Side-chain changes in a nanobody against a bacterial toxin

The target was a bacterial cytotoxic translational repressor from a toxin-antitoxin stability system: MKVFYTSRVKKSVEKMPQEQQEIFYRLVKDIQLNGPVRFNWPHYGILTGTHTHHCHLSRDWVACWYETVKGIEVEVTYAGSRGKAPYAKH

The starting binder was a nanobody (VHH) of 117 residues: QLQLVESGGGLVQAGGSLRLSCTASGSVDYQGWFRQGPGKEREFVAYINVSSGTTYYADSVKGRFTISRDNAKNTLYLQMNSLKSEDTAVYYCAALLELRGGSLIVWGKGTRVTVSS

The predicted pose of the binder on its target:
Amino acid sequence: MKVFYTSRVKKSVEKMPQEQQEIFYRLVKDIQLNGPVRFNWPHYGILTGTHTHHCHLSRDWVACWYETVKGIEVEVTYAGSRGKAPYAKH
Amino acid sequence: QLQLVESGGGLVQAGGSLRLSCTASGSVDYQGWFRQGPGKEREFVAYINVSSGTTYYADSVKGRFTISRDNAKNTLYLQMNSLKSEDTAVYYCAALLELRGGSLIVWGKGTRVTVSS
């Protein structure tokens, strides 16, 4: 699959500790090769109503992604601290 | 509570074929197969989006394994052809159900596949 993200998301990734950046790039590669549903990633789930996939990169760092073109394209919509994630208000 | 029951594992010679089955006790949105070989981490094999029928395969099994589903029976199949010793593993069925407050992921207990040379 094609995976892309904006310069805003890229800059957010670059602000993470180096170890978490490497885990993020492994996630992107896994989605590219094997599809958007990553059952085995830590705390993986799909957010109700938005069809946004999410998982933990580590305890304090998370990523979110969305299938923009079914079976073809995925956008990473968030990568950063767990406390600032779009779903963190719950 | 959603449950997954695998069957069809066994001993097979290299080059042989085997079909695994996984029956879900209720409706699911995604269903797939993972495997764990001796001394290895659990790895992705294949999954299907139940509503669209779209399938995904790990590179190591493309062209040899086929995932399919009988939606009337809530049963997922994995047809494994041209088996290699590297395919020896415990094969786990997994399913994801989208719920109002999130999602539920369920794993089966696994079925053992041994490929002898």

The site was mostly loop and strand. In the starting model, target Phe39 was surrounded by binder Tyr30, Phe34, Tyr47, Ala94, Leu96 and Trp107. Binder Tyr56 lay against target Asn34 to Pro36, and the nanobody's long CDR3 loop ran past target Tyr44, Ile46 and Thr48. Numbering is sequential along each chain and follows no antibody scheme.

Every structure and outcome here was computed, and none was measured. Each design was built on the best so far, called the incumbent, and compared with it.

The first design made the change G101Y, at a binder glycine that only grazed target Thr48. By the model's reckoning, it was about as good a binder as the incumbent, which stayed in place. The tyrosine also just grazed Thr48, suggesting that its ring found no useful surface to cover.

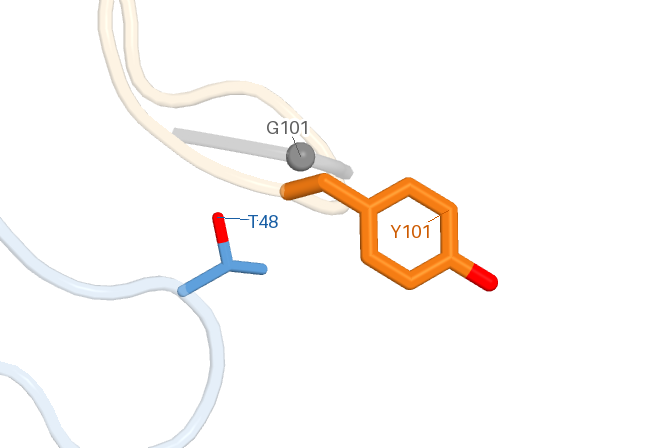
G101Y beside target Thr48, with the old side chain in gray, the new one in orange and target residues in blue. In every panel, a dashed line is a polar contact in that particular model; the discussion ignores those that don't recur across predictions.

Next came Y56W/L96V. Binder Tyr56 had rested on target Met1, Asn34, Gly35 and Pro36, and binder Leu96 on target Phe39, Tyr44 and Ile46. The prediction left the incumbent the better binder by far. No reliable pose emerged for the variant. Tryptophan may have been too bulky, or valine too short to reach the hydrophobic patch, but their effects could not be separated.

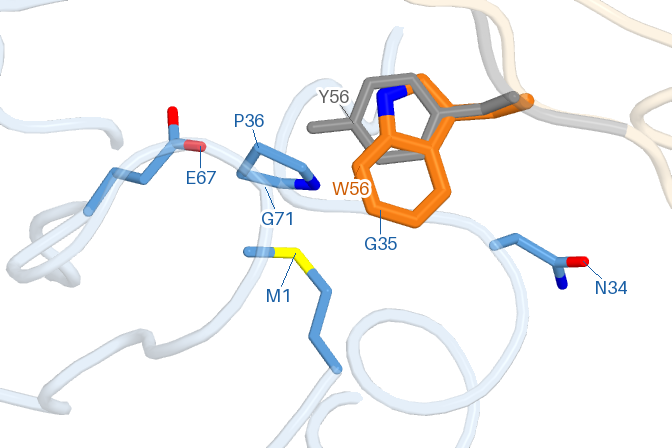
Y56W with target Met1, Asn34, Gly35, Pro36, Glu67 and Gly71.

Y47N replaced a binder tyrosine that hydrogen-bonded to the backbone of target Val37 and packed against Val37 and Phe39. Under this change, predicted affinity went down. The model could not place the variant with confidence, though the small amide of asparagine would be a poor substitute for an aromatic ring against such nonpolar partners.

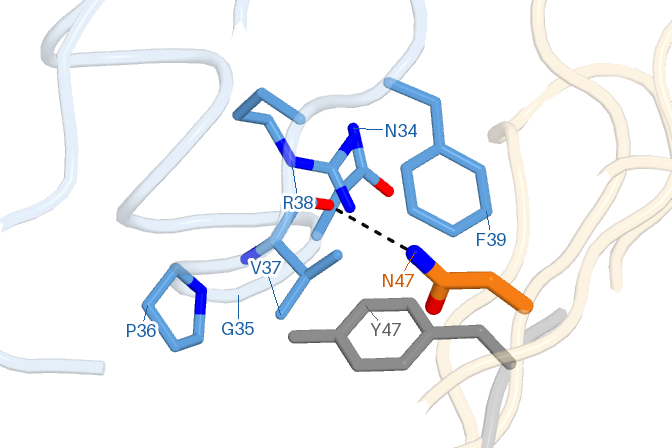
Y47N with the target stretch from Asn34 to Phe39.

D29N/T54R altered two binder residues that had no consistent contact with the target. The modelled grip was hardly tighter or looser than before, and the pair was not kept. Asn29 stayed out of contact, while Arg54 touched target Gly71 and hydrogen-bonded to its backbone. A new bond need not bring a net gain, since it must repay the cost of displacing water and ordering a flexible side chain.

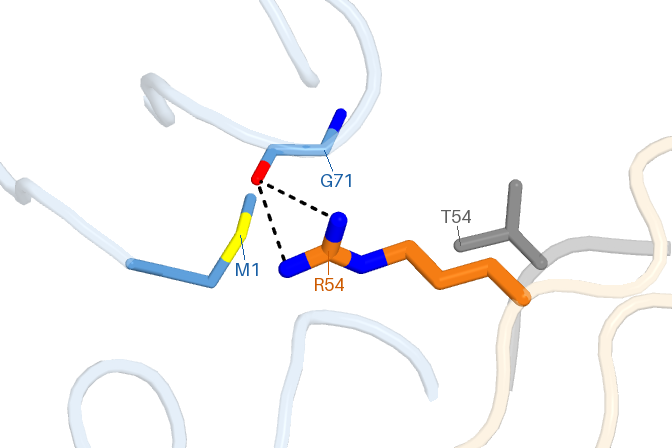
T54R with target Met1 and Gly71.

In A94R/A95W, binder Ala94 had sat against target Phe39, which Ala95 only brushed. The model judged this variant a far weaker binder than the incumbent. It gave no dependable pose. Two very large side chains in place of methyl groups may have crowded the space for Phe39 or disturbed the nanobody's own fold.

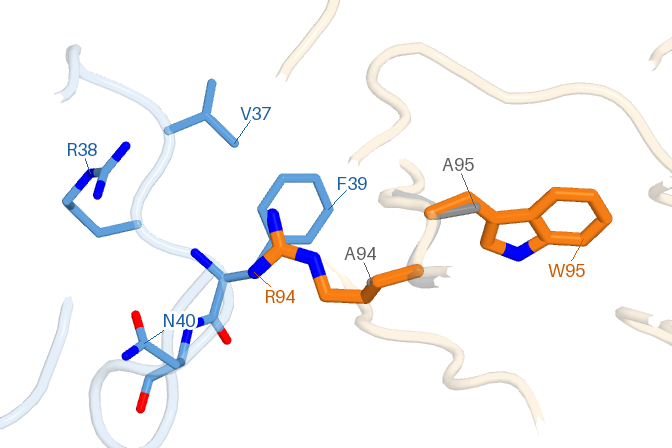
A94R/A95W laid onto the incumbent's pose, with target Val37, Arg38, Phe39 and Asn40.

E98L exchanged a binder glutamate that lay against target Ile46. With this change, the incumbent was predicted to be far outperformed, and the variant took its place. Leu98 packed against both Ile46 and Thr48 of the target. A backbone hydrogen bond to Thr48 passed from binder Gly102 to Gly101, and binder Tyr30 lost contact with Ile46. Leucine probably suited this spot because it could cover a nonpolar side chain without pulling a charge out of water.

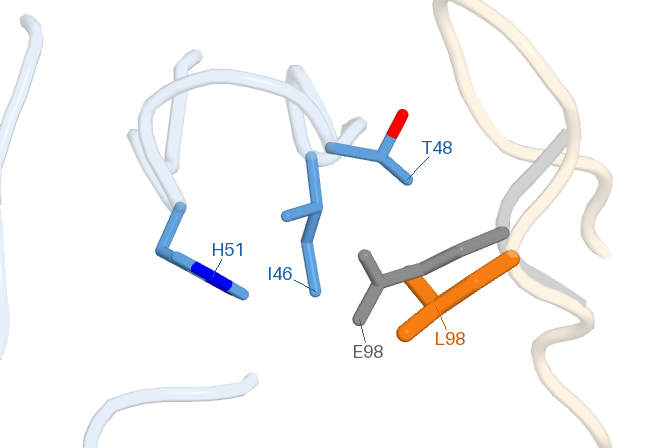
E98L with target Ile46, Thr48 and His51.

L98K then put lysine where the new leucine met target Ile46 and Thr48. Computed affinity fell, so Leu98 stayed. Lysine touched the same residues, and the contacts alone did not explain the loss. With both an acidic and a basic residue trailing leucine, the likely preference was for an uncharged, hydrophobic side chain.

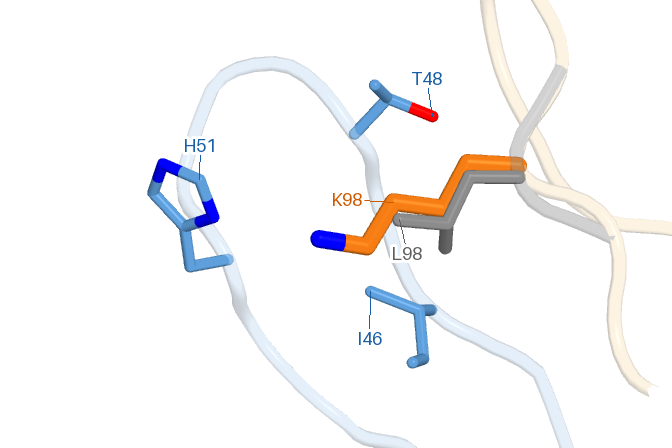
L98K with target Ile46, Thr48 and His51.

R100K/G102Q changed binder Arg100, now only skimming target Thr48, and binder Gly102, which skimmed target Ile46 and Thr48. The predicted hold was about as tight as before, and the incumbent remained. Both new residues were just as loosely engaged. Nearby, binder Gly101 and Ser103 formed backbone-to-backbone hydrogen bonds with target Thr48 and Ile46 respectively, and Ser103 packed against Ile46, all without evident benefit.

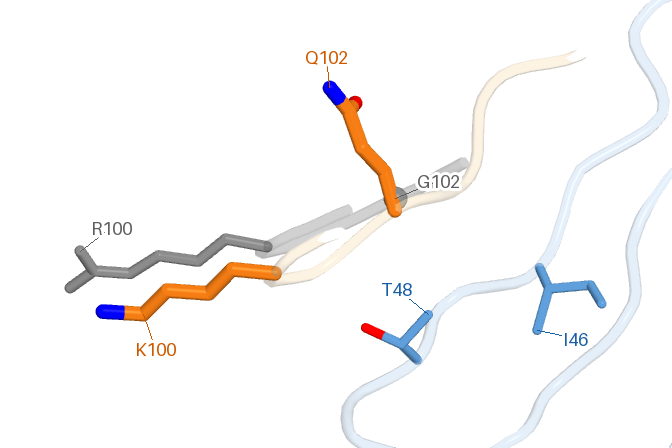
R100K/G102Q with target Ile46 and Thr48.

T54R/G102E revisited binder Thr54, which had no lasting contact, and Gly102, still lightly touching target Ile46 and Thr48. By the model's estimate, this was a stronger binder, and it became the incumbent, carrying E98L with it. Arg54 rested on target Gly71, while Glu102 hydrogen-bonded to target His54 and the backbone of Ile46. The Gly101 and Ser103 contacts of the previous design reappeared, replacing Gly101's earlier bond, and binder Leu98 lost its packing against target Thr48.

A carboxylate is a good acceptor for a histidine's hydrogen bond, and designs containing Arg54 or the same backbone pairing had earlier brought no gain. That made Glu102 a plausible contributor, but neither change was tried alone, so the credit belonged to the pair.

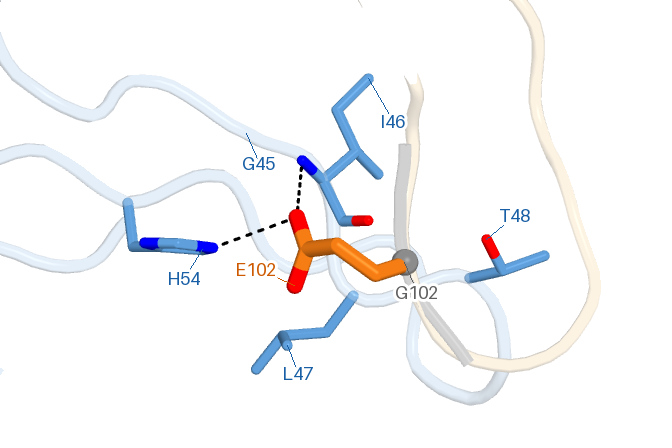
G102E with target Gly45, Ile46, Leu47, Thr48 and His54.

Y30F/Y47N altered two binder tyrosines that both packed against target Val37 and Phe39. In this incumbent, Tyr30 also hydrogen-bonded to target His51, and Tyr47 to the Val37 backbone. The incumbent was expected to remain much the better binder. Phe30 kept the packing without the bond, whereas Asn47 kept the bond without the packing. Added contacts from binder Phe44, Tyr56 and Leu98, to target Arg38, Met1 and Thr48 respectively, did not compensate. Each replacement seemed to do only part of a tyrosine's job.

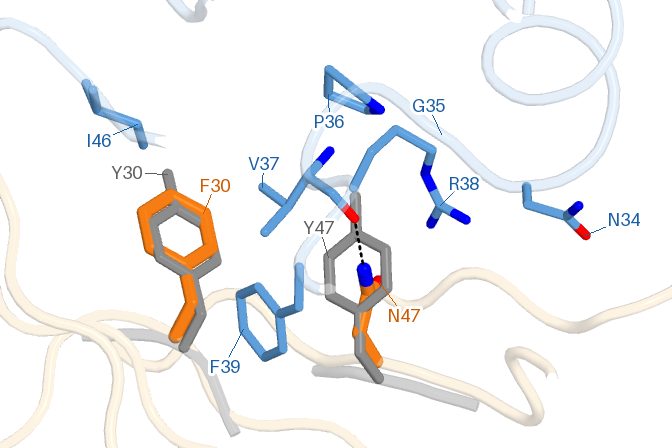
Y30F/Y47N with target Asn34 to Phe39 and Ile46.

Y47H/E102G took binder Tyr47 from its seat on target Val37 and Phe39, and removed the glutamate bonded to target Ile46 and His54. Modelled affinity dropped steeply. His47 met target Phe39 and Asn40 but made no bond to Val37, and Gly102 scarcely reached Ile46. The whole pose shifted, with binder Phe44 moving from target Asn34 to Asn40 and binder Arg54 leaving target Gly71. Losing polar anchors in two parts of the site may have let the nanobody slide.

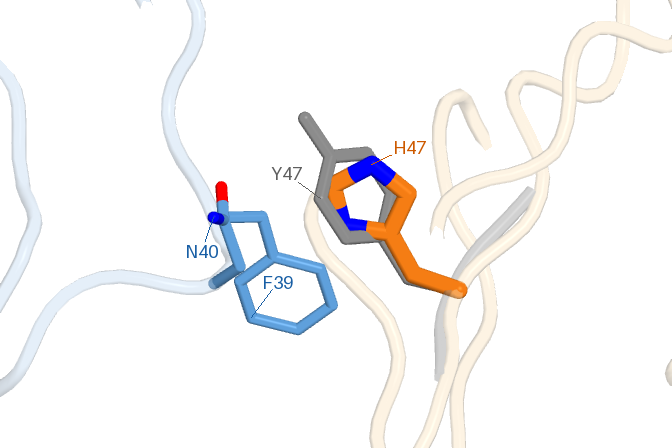
Y47H with target Phe39 and Asn40, the old binder laid onto the new pose.

Y30M changed only binder Tyr30, with its packing against target Val37 and Phe39 and its bond to His51. The computed grip was far looser than before. Met30 retained just Val37, and fresh contacts from binder Leu98 and Gly101 to target Thr48 did not make up the difference. Hydrophobic character alone appeared insufficient where tyrosine had offered a flat ring and a hydroxyl.

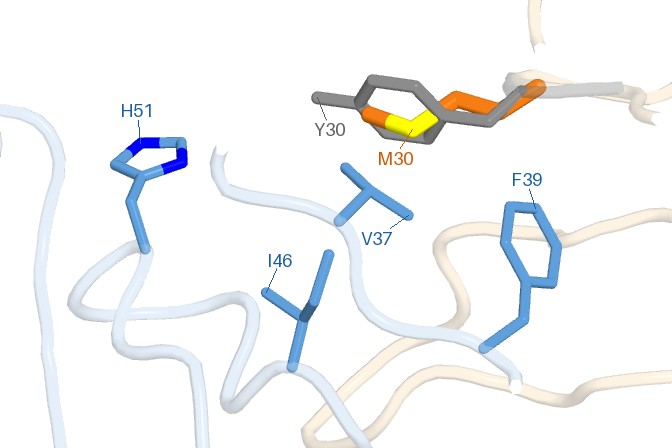
Y30M with target Val37, Phe39, Ile46 and His51.

Y47F removed just the hydroxyl from the binder tyrosine that bonded to the target's Val37 backbone and lay against Val37 and Phe39. The model rated it a much weaker binder than the incumbent. There was no trustworthy pose to inspect, but so small a change pointed to the hydrogen bond. Since asparagine had also fared poorly, the position probably needed ring and hydroxyl together.

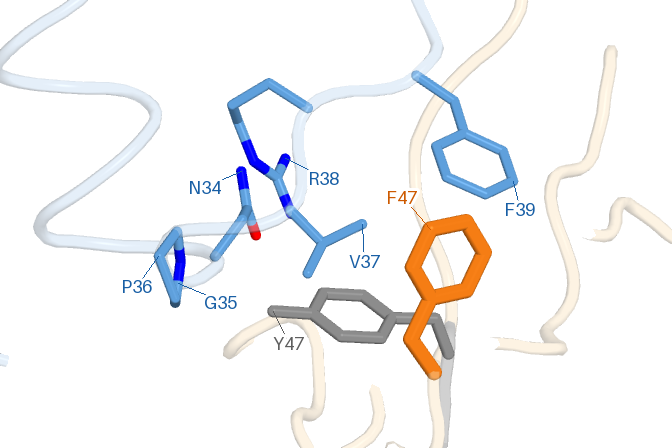
Y47F with the target stretch from Asn34 to Phe39.

L98G removed the binder side chain resting on target Ile46. In the prediction, the incumbent stayed the better binder by a wide margin. Gly98 made only glancing contact with Ile46 and Thr48. Binder Tyr30 picked up target His53 and Glu67, while binder Phe34, Tyr47 and Tyr56 lost their packing against target Asn40, Phe39 and Asn34 respectively. Leucine's advantage over glutamate thus seemed to involve its nonpolar bulk as well as its lack of charge, although glycine may also have loosened the loop.

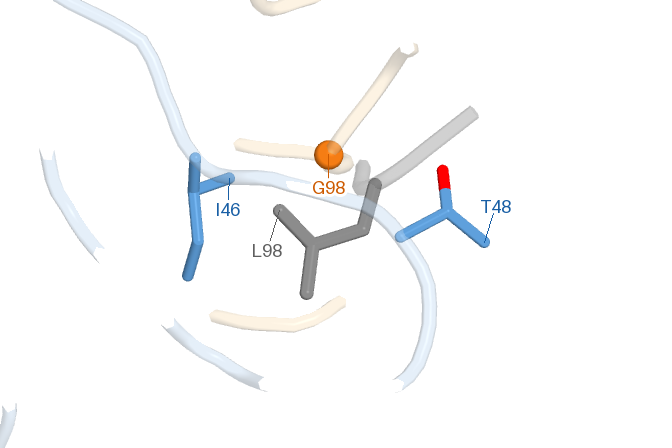
L98G with target Ile46 and Thr48, the old binder laid onto the new pose.

Q31M/A94L changed binder Gln31, which grazed target Phe39, and Ala94, which packed against it. Under this pair, expected affinity declined. Met31 made no steady contact. Leu94 still met Phe39 and binder Leu98 gained target His51, but binder Trp107 lost target Phe39 and Asn40, and binder Leu96 lost target Tyr44. A larger residue at 94 may have pushed its neighbors off the target, consistent with A94R/A95W, though neither design isolated that position.

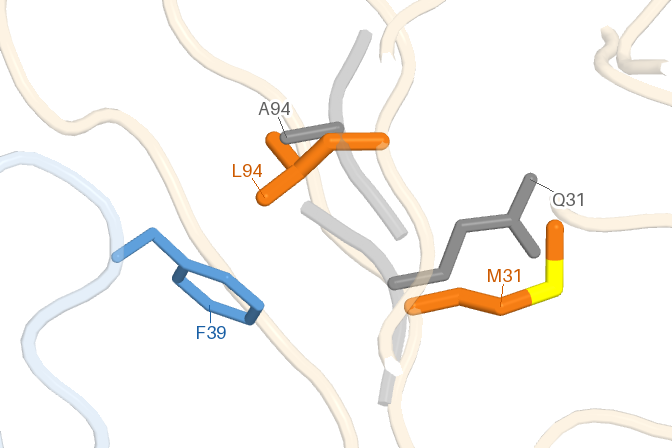
Q31M/A94L with target Phe39.

L99Y/S103W placed two aromatic residues in CDR3. The backbone of binder Leu99 had bonded to target Thr48, while binder Ser103 had packed against target Ile46 and bonded to its backbone through both main chain and side chain. The predicted hold was far looser than before. No convincing pose was found. Tryptophan may not have fitted where serine approached the strand so closely, but the tyrosine could also have been responsible.

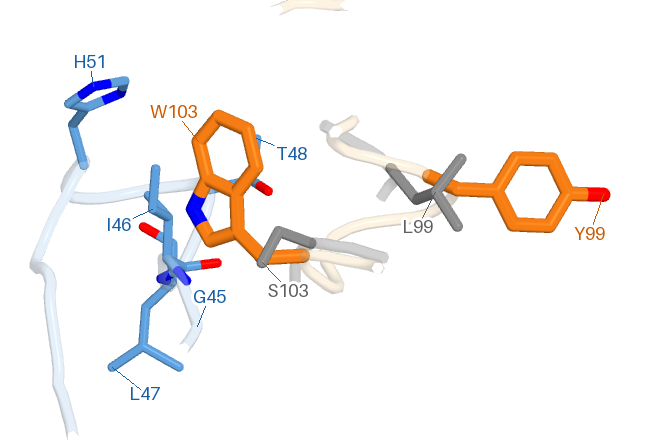
L99Y/S103W laid onto the incumbent's pose, with target Gly45 to Thr48 and His51.

G101P replaced the binder glycine whose backbone paired with that of target Thr48. The model reckoned it a weaker binder than the incumbent. Pro101 still hydrogen-bonded to Thr48, and binder Leu98 and Glu102 gained packing against target Thr48 and Leu47 respectively. However, Glu102 lost its bond to the target's Ile46 backbone, and binder Trp107 left target Asn40. Because tyrosine had been tolerated here in the starting design, proline's constrained backbone was a likelier cause than its size.

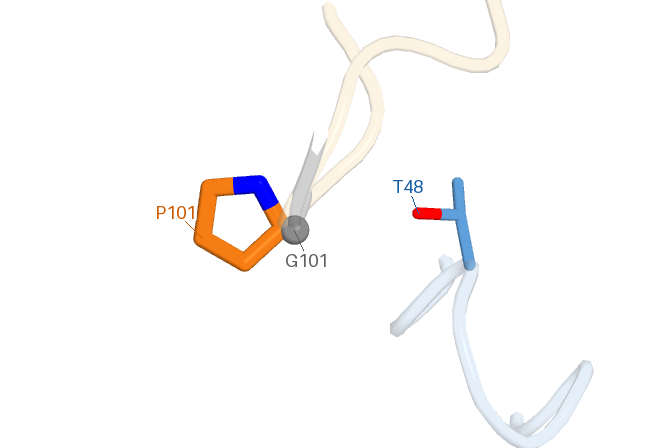
G101P with target Thr48.

The best design overall carried T54R/E98L/G102E. It was predicted to bind far better than the start, and its interface was modelled with confidence.

Its sequence was: QLQLVESGGGLVQAGGSLRLSCTASGSVDYQGWFRQGPGKEREFVAYINVSSGRTYYADSVKGRFTISRDNAKNTLYLQMNSLKSEDTAVYYCAALLLLRGESLIVWGKGTRVTVSS

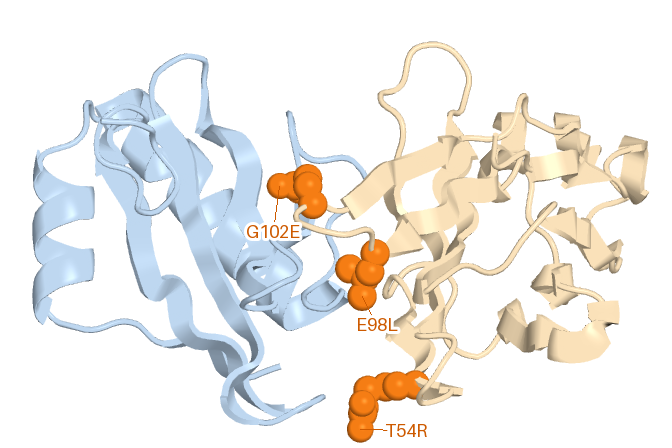
The whole final complex, with the target in pale blue, the binder in pale orange and the T54R/E98L/G102E side chains as orange spheres.

The predictions favored a binder that enclosed target Phe39 and the nearby Val37 and Tyr44 in aromatic and aliphatic side chains. Binder positions 30 and 47 did best with tyrosine, whose ring packed while its hydroxyl reached target His51 or the Val37 backbone. Binder Phe34, Leu96, Ile105 and Trp107 completed the enclosure beside a small Ala94, and binder Tyr56 covered target Asn34 to Pro36.

Along the target strand, the models preferred a hydrophobic leucine at binder position 98 against target Ile46, with binder Gly101 and Ser103 close enough to pair backbones. Binder Glu102, reaching target His54, and Arg54, on target Gly71, were favored as a pair. The predictions argued against replacing Tyr30 or Tyr47, against a charge or glycine at 98, and against proline at 101. On the less certain evidence of paired changes, they also disfavored added bulk at 94 and 95, large aromatics at 99 and 103, and tryptophan at 56 combined with valine at 96.